User: I have a nanobody modelled against glutaredoxin-1 from Toxocara canis.

Target: MSGAKKFVDTLVANRKVVVFLKATCPYSAKARSAISSFALKKNAVEWIDLNGRSDAANIQDYLLKITGARTVPRVFIGGKFFGGGDDTVSAKENGLLADTLRSVGAI

Starting nanobody: QVQLVESGGGLVQPGGSLRLSCAASGFIPDIMLMGWYRQAPGKQRELVARFLNPDSTYYADSVKGRFTISGDNAKNTVYLQMNSLKPEDTAVYYCNAFIRGAGPGGGFEKYWGQGTQVTVSS

The two are predicted to dock like this:
């Protein structure tokens, strides 16, 4: 837990956009597609694929604590928890995703 | 029943200044983004500024360098300091916020204030 906490908190605090995902998850693919549909600046998004990581369960346990769910994707923008897959798709449709990405300089 | 309440509009001469405020009232569990749009007669509503946190703001090119958005997260309030006002800044200014809903799978919903008139005229 303490290693996962440090890893997650450091990334979220120091990156414009952080997405914890599993490449095999359809909801992760939808969120990735929605975010990637924008003209993202170089290195604007940190994509963290949990598949194949020995610490994946520890990371997901910490994500449960801070976001309310272990599920992927978990999207963070500007140091704030933004949402899961459905939240991200809905945010593209209502203009929130574009506005948030712009505010952090990711586009 | 979240409400956004704007204040600070009025009539001002060119070159003058105004400060707009927008406070979210009601039970506010989580605000992702607040900001200001404006709409002049016969034109579409356009984005003026967005505030996520002090390090993450956005300005339309037409107001950059003249307007400053800031926020007080403890009061769920955003401010727009408008300096060097021009007649083309005349519009109704609308506060906008994205606030997380309380329901299952709560995504962010868009809220609008009722607007405050800014008129820049000699």
């Amino acid at each position: 837990m303490s290693g996962a906490k440090k890893f997650v908190d450091t990334l979220v605090a120091n990156r414009k956009v952080v997405v914890f995902l599993k490449a095999t998850c359809p909801y992760s693919a939808k969120a990735r597609s929605a975010i990637s549909s924008f003209a993202l600046k170089k290195n604007a998004v940190e994509w963290i694929d949990l598949n194949g990581r020995s610490d994946a369960a520890n990371i997901q346990d910490y994500l449960l604590k801070i976001t309310g769910a272990r599920t992927v994707p978990r999207v963070f923008i500007g140091g704030k928890f933004f949402g899961g897959g459905d939240d991200t798709v809905s945010a593209k449709e209502n203009g929130l995703l574009a506005d948030t990405l712009r505010s952090v300089g990711a586009i | 029943q979240v409400q956004l309440v704007e204040s600070g509009g009025g009539l001002v001469q060119p070159g003058g200044s105004l400060r707009l405020s927008c406070a979210a009232s009601g039970f506010i569990p989580d605000i992702m983004l607040m900001g200001w749009y404006r709409q002049a007669p016969g034109k579409q509503r356009e984005l003026v500024a967005r505030f996520l946190n002090p390090d993450s703001t956005y300005y339309a090119d037409s107001v950059k360098g003249r307007f400053t958005i800031s926020g007080d997260n403890a009061k769920n309030t955003v401010y727009l300091q408008m300096n060097s006002l021009k007649p083309e800044d005349t519009a109704v200014y609308y506060c906008n916020a994205f606030i997380r809903g309380a329901g299952p799978g709560g995504g962010f919903e868009k809220y609008w204030g009722q607007g405050t008139q800014v008129t820049v005229s000699s």

How does it sit?

Reply: Numbering sequentially along each chain, binder L33, F98 and F108 gather around L96 on a target helix, while binder R50 pairs with nearby D99. CDR1 and CDR3 reach the target strand spanning K80 to F82, and CDR2 stretches from target G78 to V104. All structures and changes in binding here are predictions, not measurements.

User: Call the best design so far the template. What about F98L with R100L?

Reply: In CDR3, F98 rests on target L96, and R100 hydrogen-bonds to the backbone of target F81 and F82. This mutant ranks far lower, with no reliable placement. Leucine cannot make those side-chain hydrogen bonds, though either substitution could be responsible.

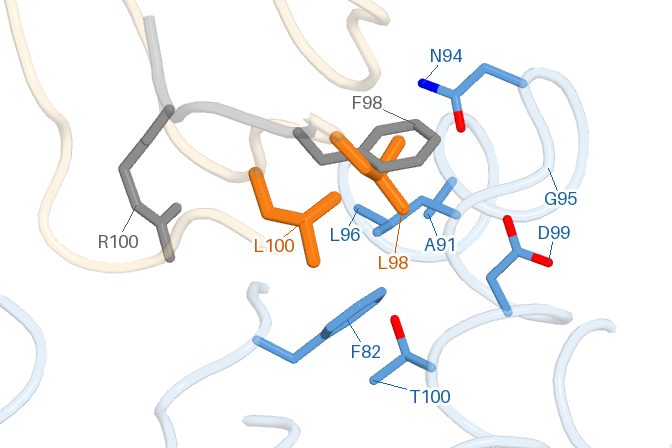
F98L and R100L overlaid on the template's pose near target F82 and L96, with old side chains gray, new ones orange and target residues blue. Dashes in these pictures mark polar contacts in a single prediction; only those that persist from model to model count as bonds in the text.

User: And F98I alone?

Reply: This replaces the ring lying against target L96, and the modelled interface deteriorates sharply. Isoleucine still reaches L96, but binder F108 loses its backbone hydrogen bond to target N94. A branched chain may support the neighboring loop less well than a flat ring.

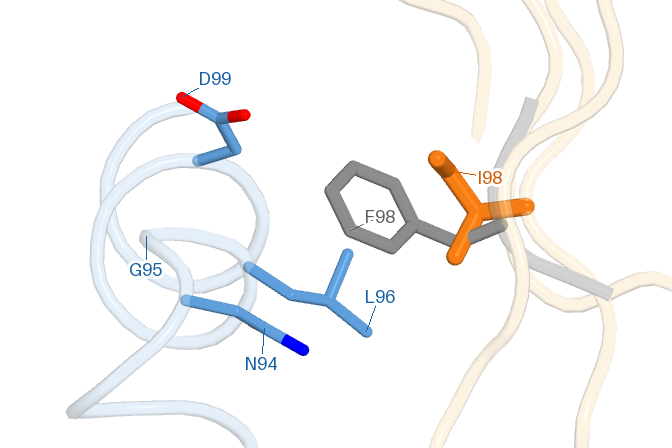
F98I beside target N94, L96 and D99.

User: How about L33I with R100G?

Reply: L33, in CDR1, contacts target L96 and D99, while R100 holds the strand's backbone. The mutant ranks lower. I33 trades L96 for target T100, glycine only grazes K80, and binder M32 and L52 lose their backbone bonds to K80. The hold on the strand seems to loosen.

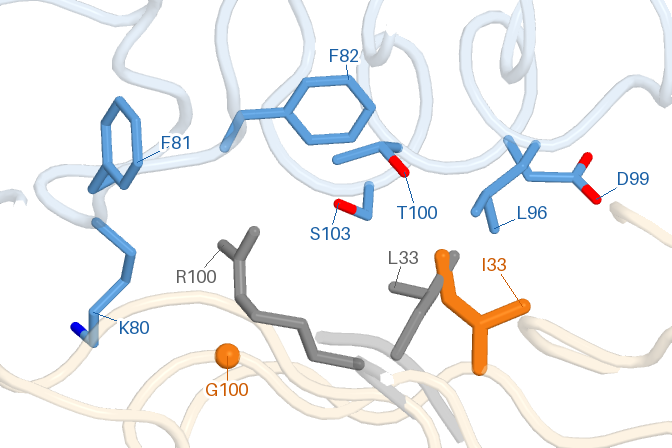
L33I and R100G with target K80, F82, L96 and T100.

User: What does L52I do?

Reply: L52, in CDR2, lies against target G78 and K80, with a backbone bond to K80. The modelled interface deteriorates. Isoleucine keeps K80 but leaves G78 for target T100 and S103, and binder R100 loses its bond to F82. Branching nearer the backbone may shift the fit.

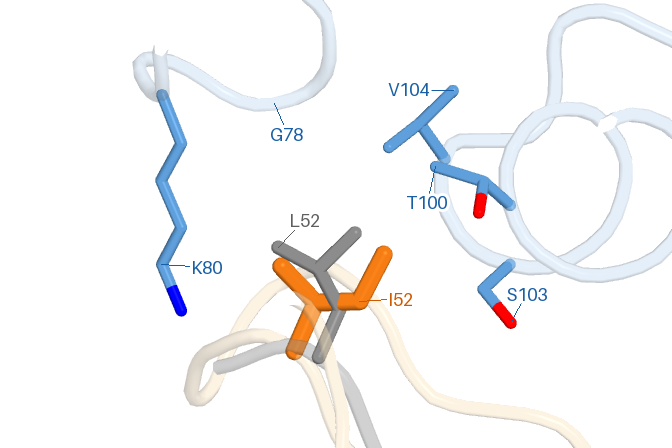
L52I among target G78, K80, T100 and S103.

User: And S56W?

Reply: The small CDR2 serine touches target V104. With tryptophan, the design ranks lower. The ring additionally reaches target K16 and G78, but binder T57 loses its backbone pairing with target S103, suggesting that the bulk displaces the loop.

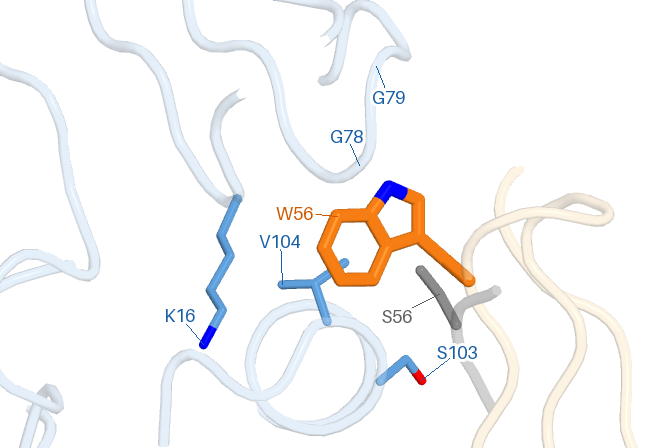
S56W near target K16, G78 and V104.

User: What about F98V?

Reply: Again the ring on target L96 goes, and the mutant ranks lower. Valine touches L96, but binder L33 loses L96 and D99, and F108 loses its N94 bond. The ring probably organizes this cluster, although the contacts don't explain why isoleucine costs more than valine.

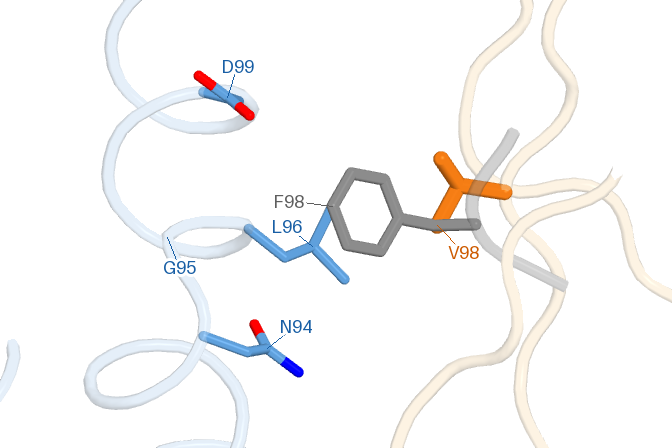
F98V beside target N94, L96 and D99.

User: M32L together with E109D?

Reply: M32, in CDR1, leans on target K80 and F82 and bonds to K80 through its backbone, whereas E109, in CDR3, has no lasting contact. The modelled interface deteriorates. L32 touches F82 and L96 but releases K80, and D109 stays unengaged, so position 32 is the likelier cause.

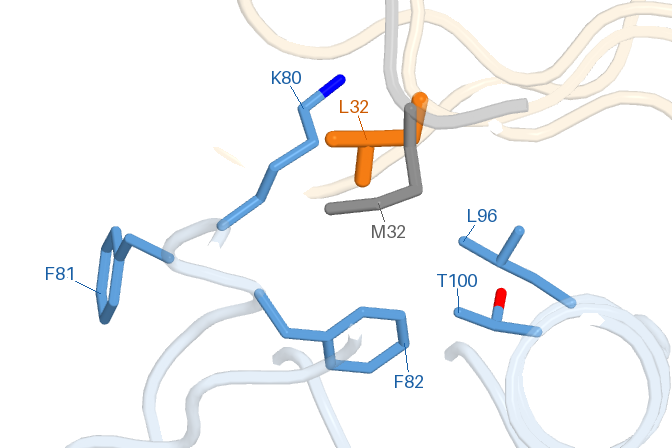
M32L with target K80, F82 and L96.

User: And M32L by itself?

Reply: The same methionine against target K80 and F82 is replaced, and this mutant also ranks lower. The backbone bond to K80 survives, but side-chain packing again moves to F82 and L96, and binder F108 loses its N94 bond. Flexible methionine may fit this space better.

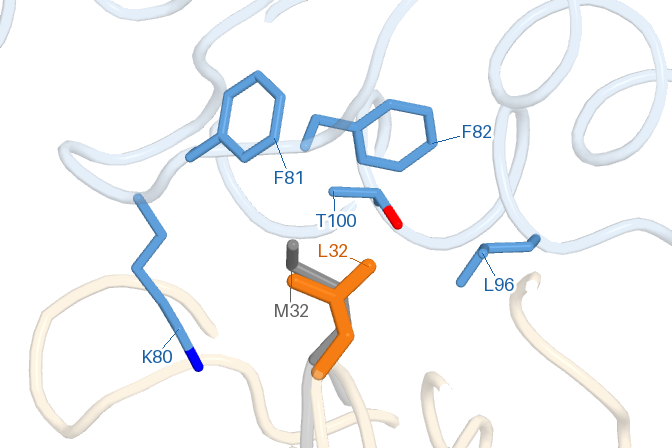
M32L alone, near target K80, F82 and L96.

User: What happens with L33R and N53H?

Reply: L33 sits on target L96 and D99, and N53, in CDR2, hydrogen-bonds to the backbone of target G78. The pair ranks much lower, and no dependable pose emerges. A charge beside L96 may be unwelcome, but histidine's share cannot be separated.

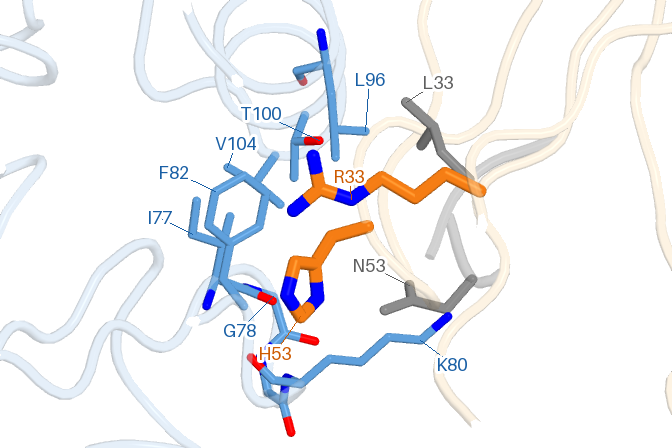
L33R and N53H overlaid on the template's pose near target G78, K80 and L96.

User: How does L33Y fare?

Reply: Tyrosine takes over from the leucine against target L96 and D99. The modelled interface deteriorates badly, leaving the placement uncertain. The space probably cannot accommodate a large ring with a polar tip.

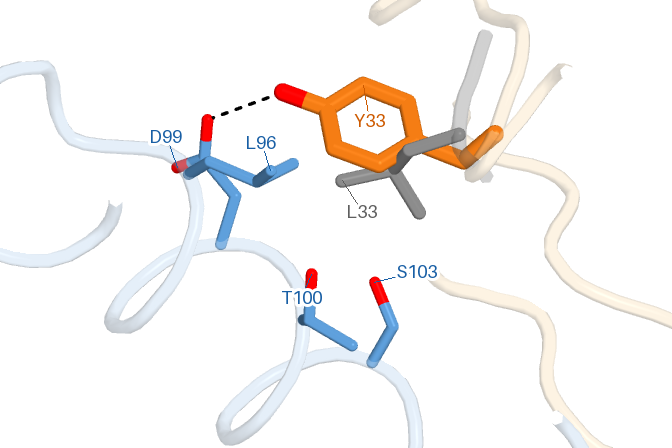
L33Y with target L96, D99 and T100.

User: And L33H with L52F?

Reply: These leucines cover target L96 and D99, and G78 and K80, respectively. The mutant ranks far lower. H33 hydrogen-bonds to target T100 and F52 extends to T100 and V104, yet binder N53, T57 and F108 lose their hydrogen bonds. The rings may together wedge the surfaces apart.

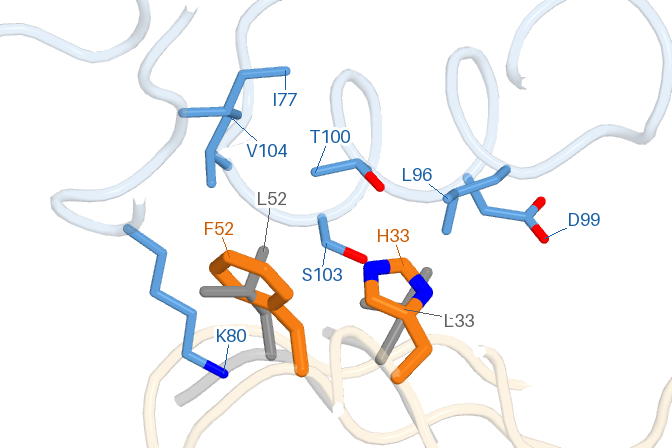
L33H and L52F among target K80, L96, T100 and V104.

User: What about R100E?

Reply: The arginine bonded to the backbone of target F81 and F82 becomes an acid. The design ranks far lower and has no trustworthy pose. Arginine can donate hydrogen bonds to backbone carbonyls, which glutamate cannot, and nearby target D87 may also repel it.

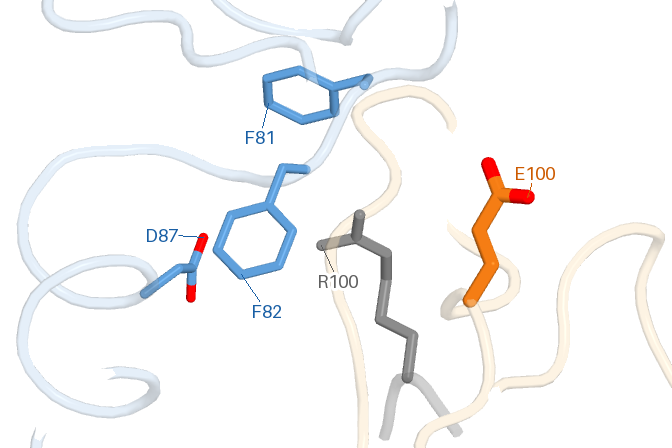
R100E near target F81, F82 and D87.

User: Y58E with G105D?

Reply: Y58, in CDR2, lies on target R102, and G105, in CDR3, brushes target D87. The modelled interface improves, making this mutant the template. E58 stays against R102, D105 still only skims D87, and binder R50 now packs against D99 while approaching R102. Glutamate may offset those positive charges, but neither substitution is isolated.

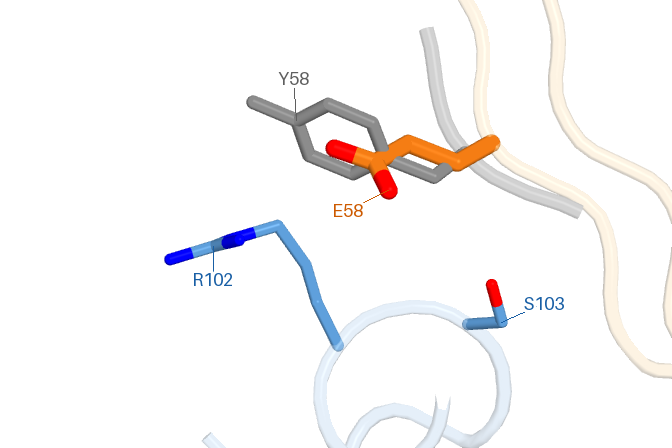
Y58E beside target R102 and S103.

User: How about R50N and G101R?

Reply: R50, in CDR2, forms a salt bridge with target D99 but sits near the like-charged R102. G101, in CDR3, makes no sustained contact. The mutant ranks higher, and both substitutions are carried forward. N50 lightly touches D99 and S103, and R101 remains unengaged. Binder Y37 gains a hydrogen bond to D99, and G107 a backbone bond to target D87. Relieved repulsion may contribute, though the credit cannot be divided.

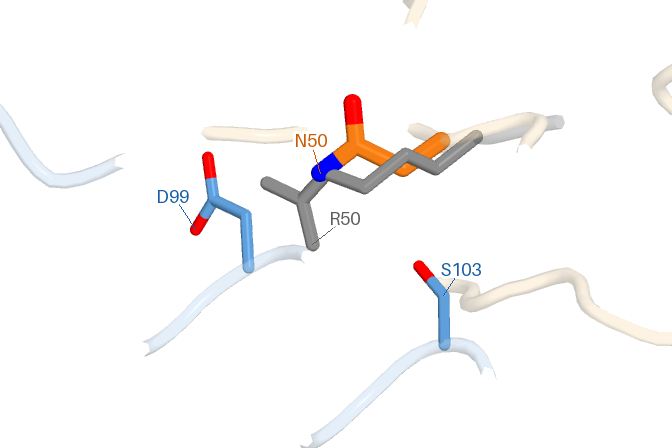
R50N near target D99 and S103.

User: What if E58Y restores the tyrosine?

Reply: In this template, E58 forms a salt bridge with target R102 but lies near the acidic D99. The ranking is essentially unchanged, so E58 stays. Tyrosine still rests on R102, and losing an attraction along with a repulsion may balance out.

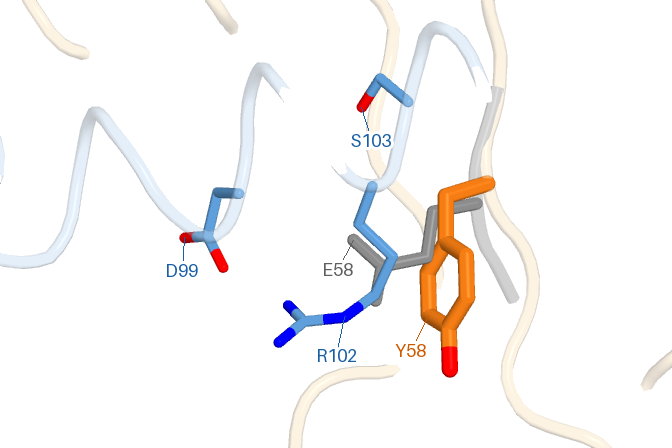
E58Y with target D99, R102 and S103.

User: And S56R with R100Y?

Reply: S56 touches target V104, and R100 here bonds to the backbone of target F81. The modelled interface deteriorates severely, with no convincing pose. Crowding at 56 and losing the arginine at 100 both fit earlier results, and either might suffice.

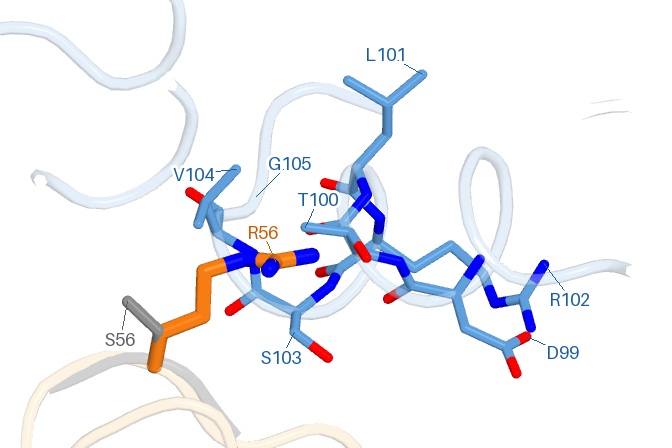
S56R overlaid on the template's pose near target R102, S103 and V104.

User: What does F108N do?

Reply: F108, in CDR3, contacts target L96 and bonds through its backbone to target N94. The mutant ranks higher and becomes the template. Asparagine hydrogen-bonds to N94 and still touches L96. Binder D30 gains a salt bridge with target K80, while M32 and L52 give up contacts there. A small amide may suit this partly polar spot better than a ring.

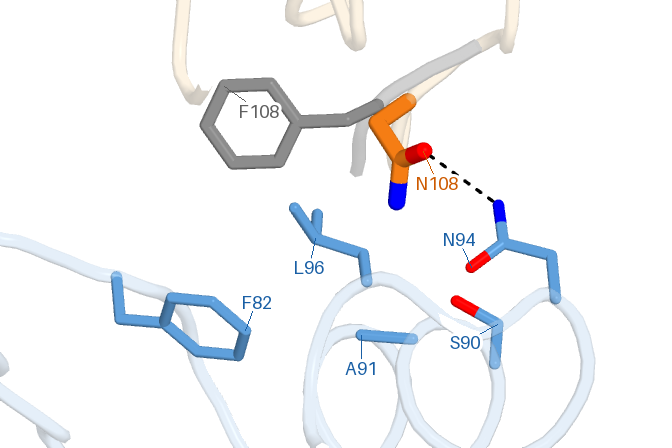
F108N among target F82, N94 and L96.

User: Which design is best overall?

Reply: The one carrying R50N, Y58E, G101R, G105D and F108N, which ranks far higher than the start and has a confidently modelled interface.

Final nanobody: QVQLVESGGGLVQPGGSLRLSCAASGFIPDIMLMGWYRQAPGKQRELVANFLNPDSTEYADSVKGRFTISGDNAKNTVYLQMNSLKPEDTAVYYCNAFIRRAGPDGGNEKYWGQGTQVTVSS

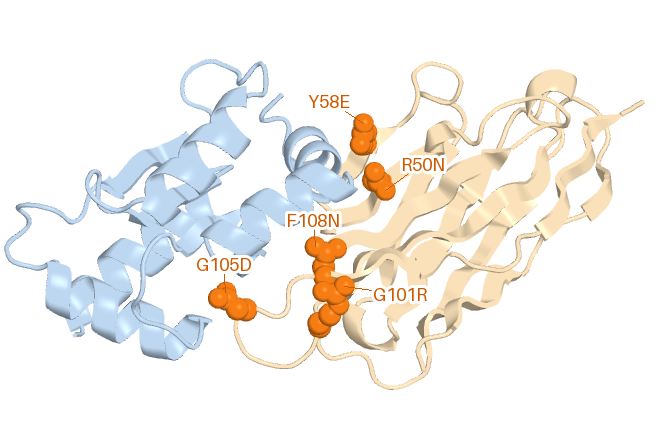
The final complex, with the target pale blue, the binder pale orange and side chains differing from the start as orange spheres.

User: So what does this target want from a binder?

Reply: The predictions favor well-fitted hydrophobic side chains around target L96 and F82: methionine at binder position 32, leucine at 33 and phenylalanine at 98. Along the target strand, they favor arginine at 100 for backbone hydrogen bonds and leucine at 52, with D30 pairing with target K80. A small residue at 56 appears to preserve the backbone pairing of binder T57 with target S103.

Around this core, neutral polar groups do well. In the final model, binder Y37 and N50 bond to target D99, N53 to G78, and N108 to N94. Position 58 accepts glutamate or tyrosine against target R102, while the separate value of N50, R101 and D105 is unresolved.

The predictions argue against bulky rings at 33 or 56, aliphatic replacements at 98, an acid at 100, and even conservative swaps at 32 and 52. Extra contacts at one position are a poor guide when hydrogen bonds are lost elsewhere.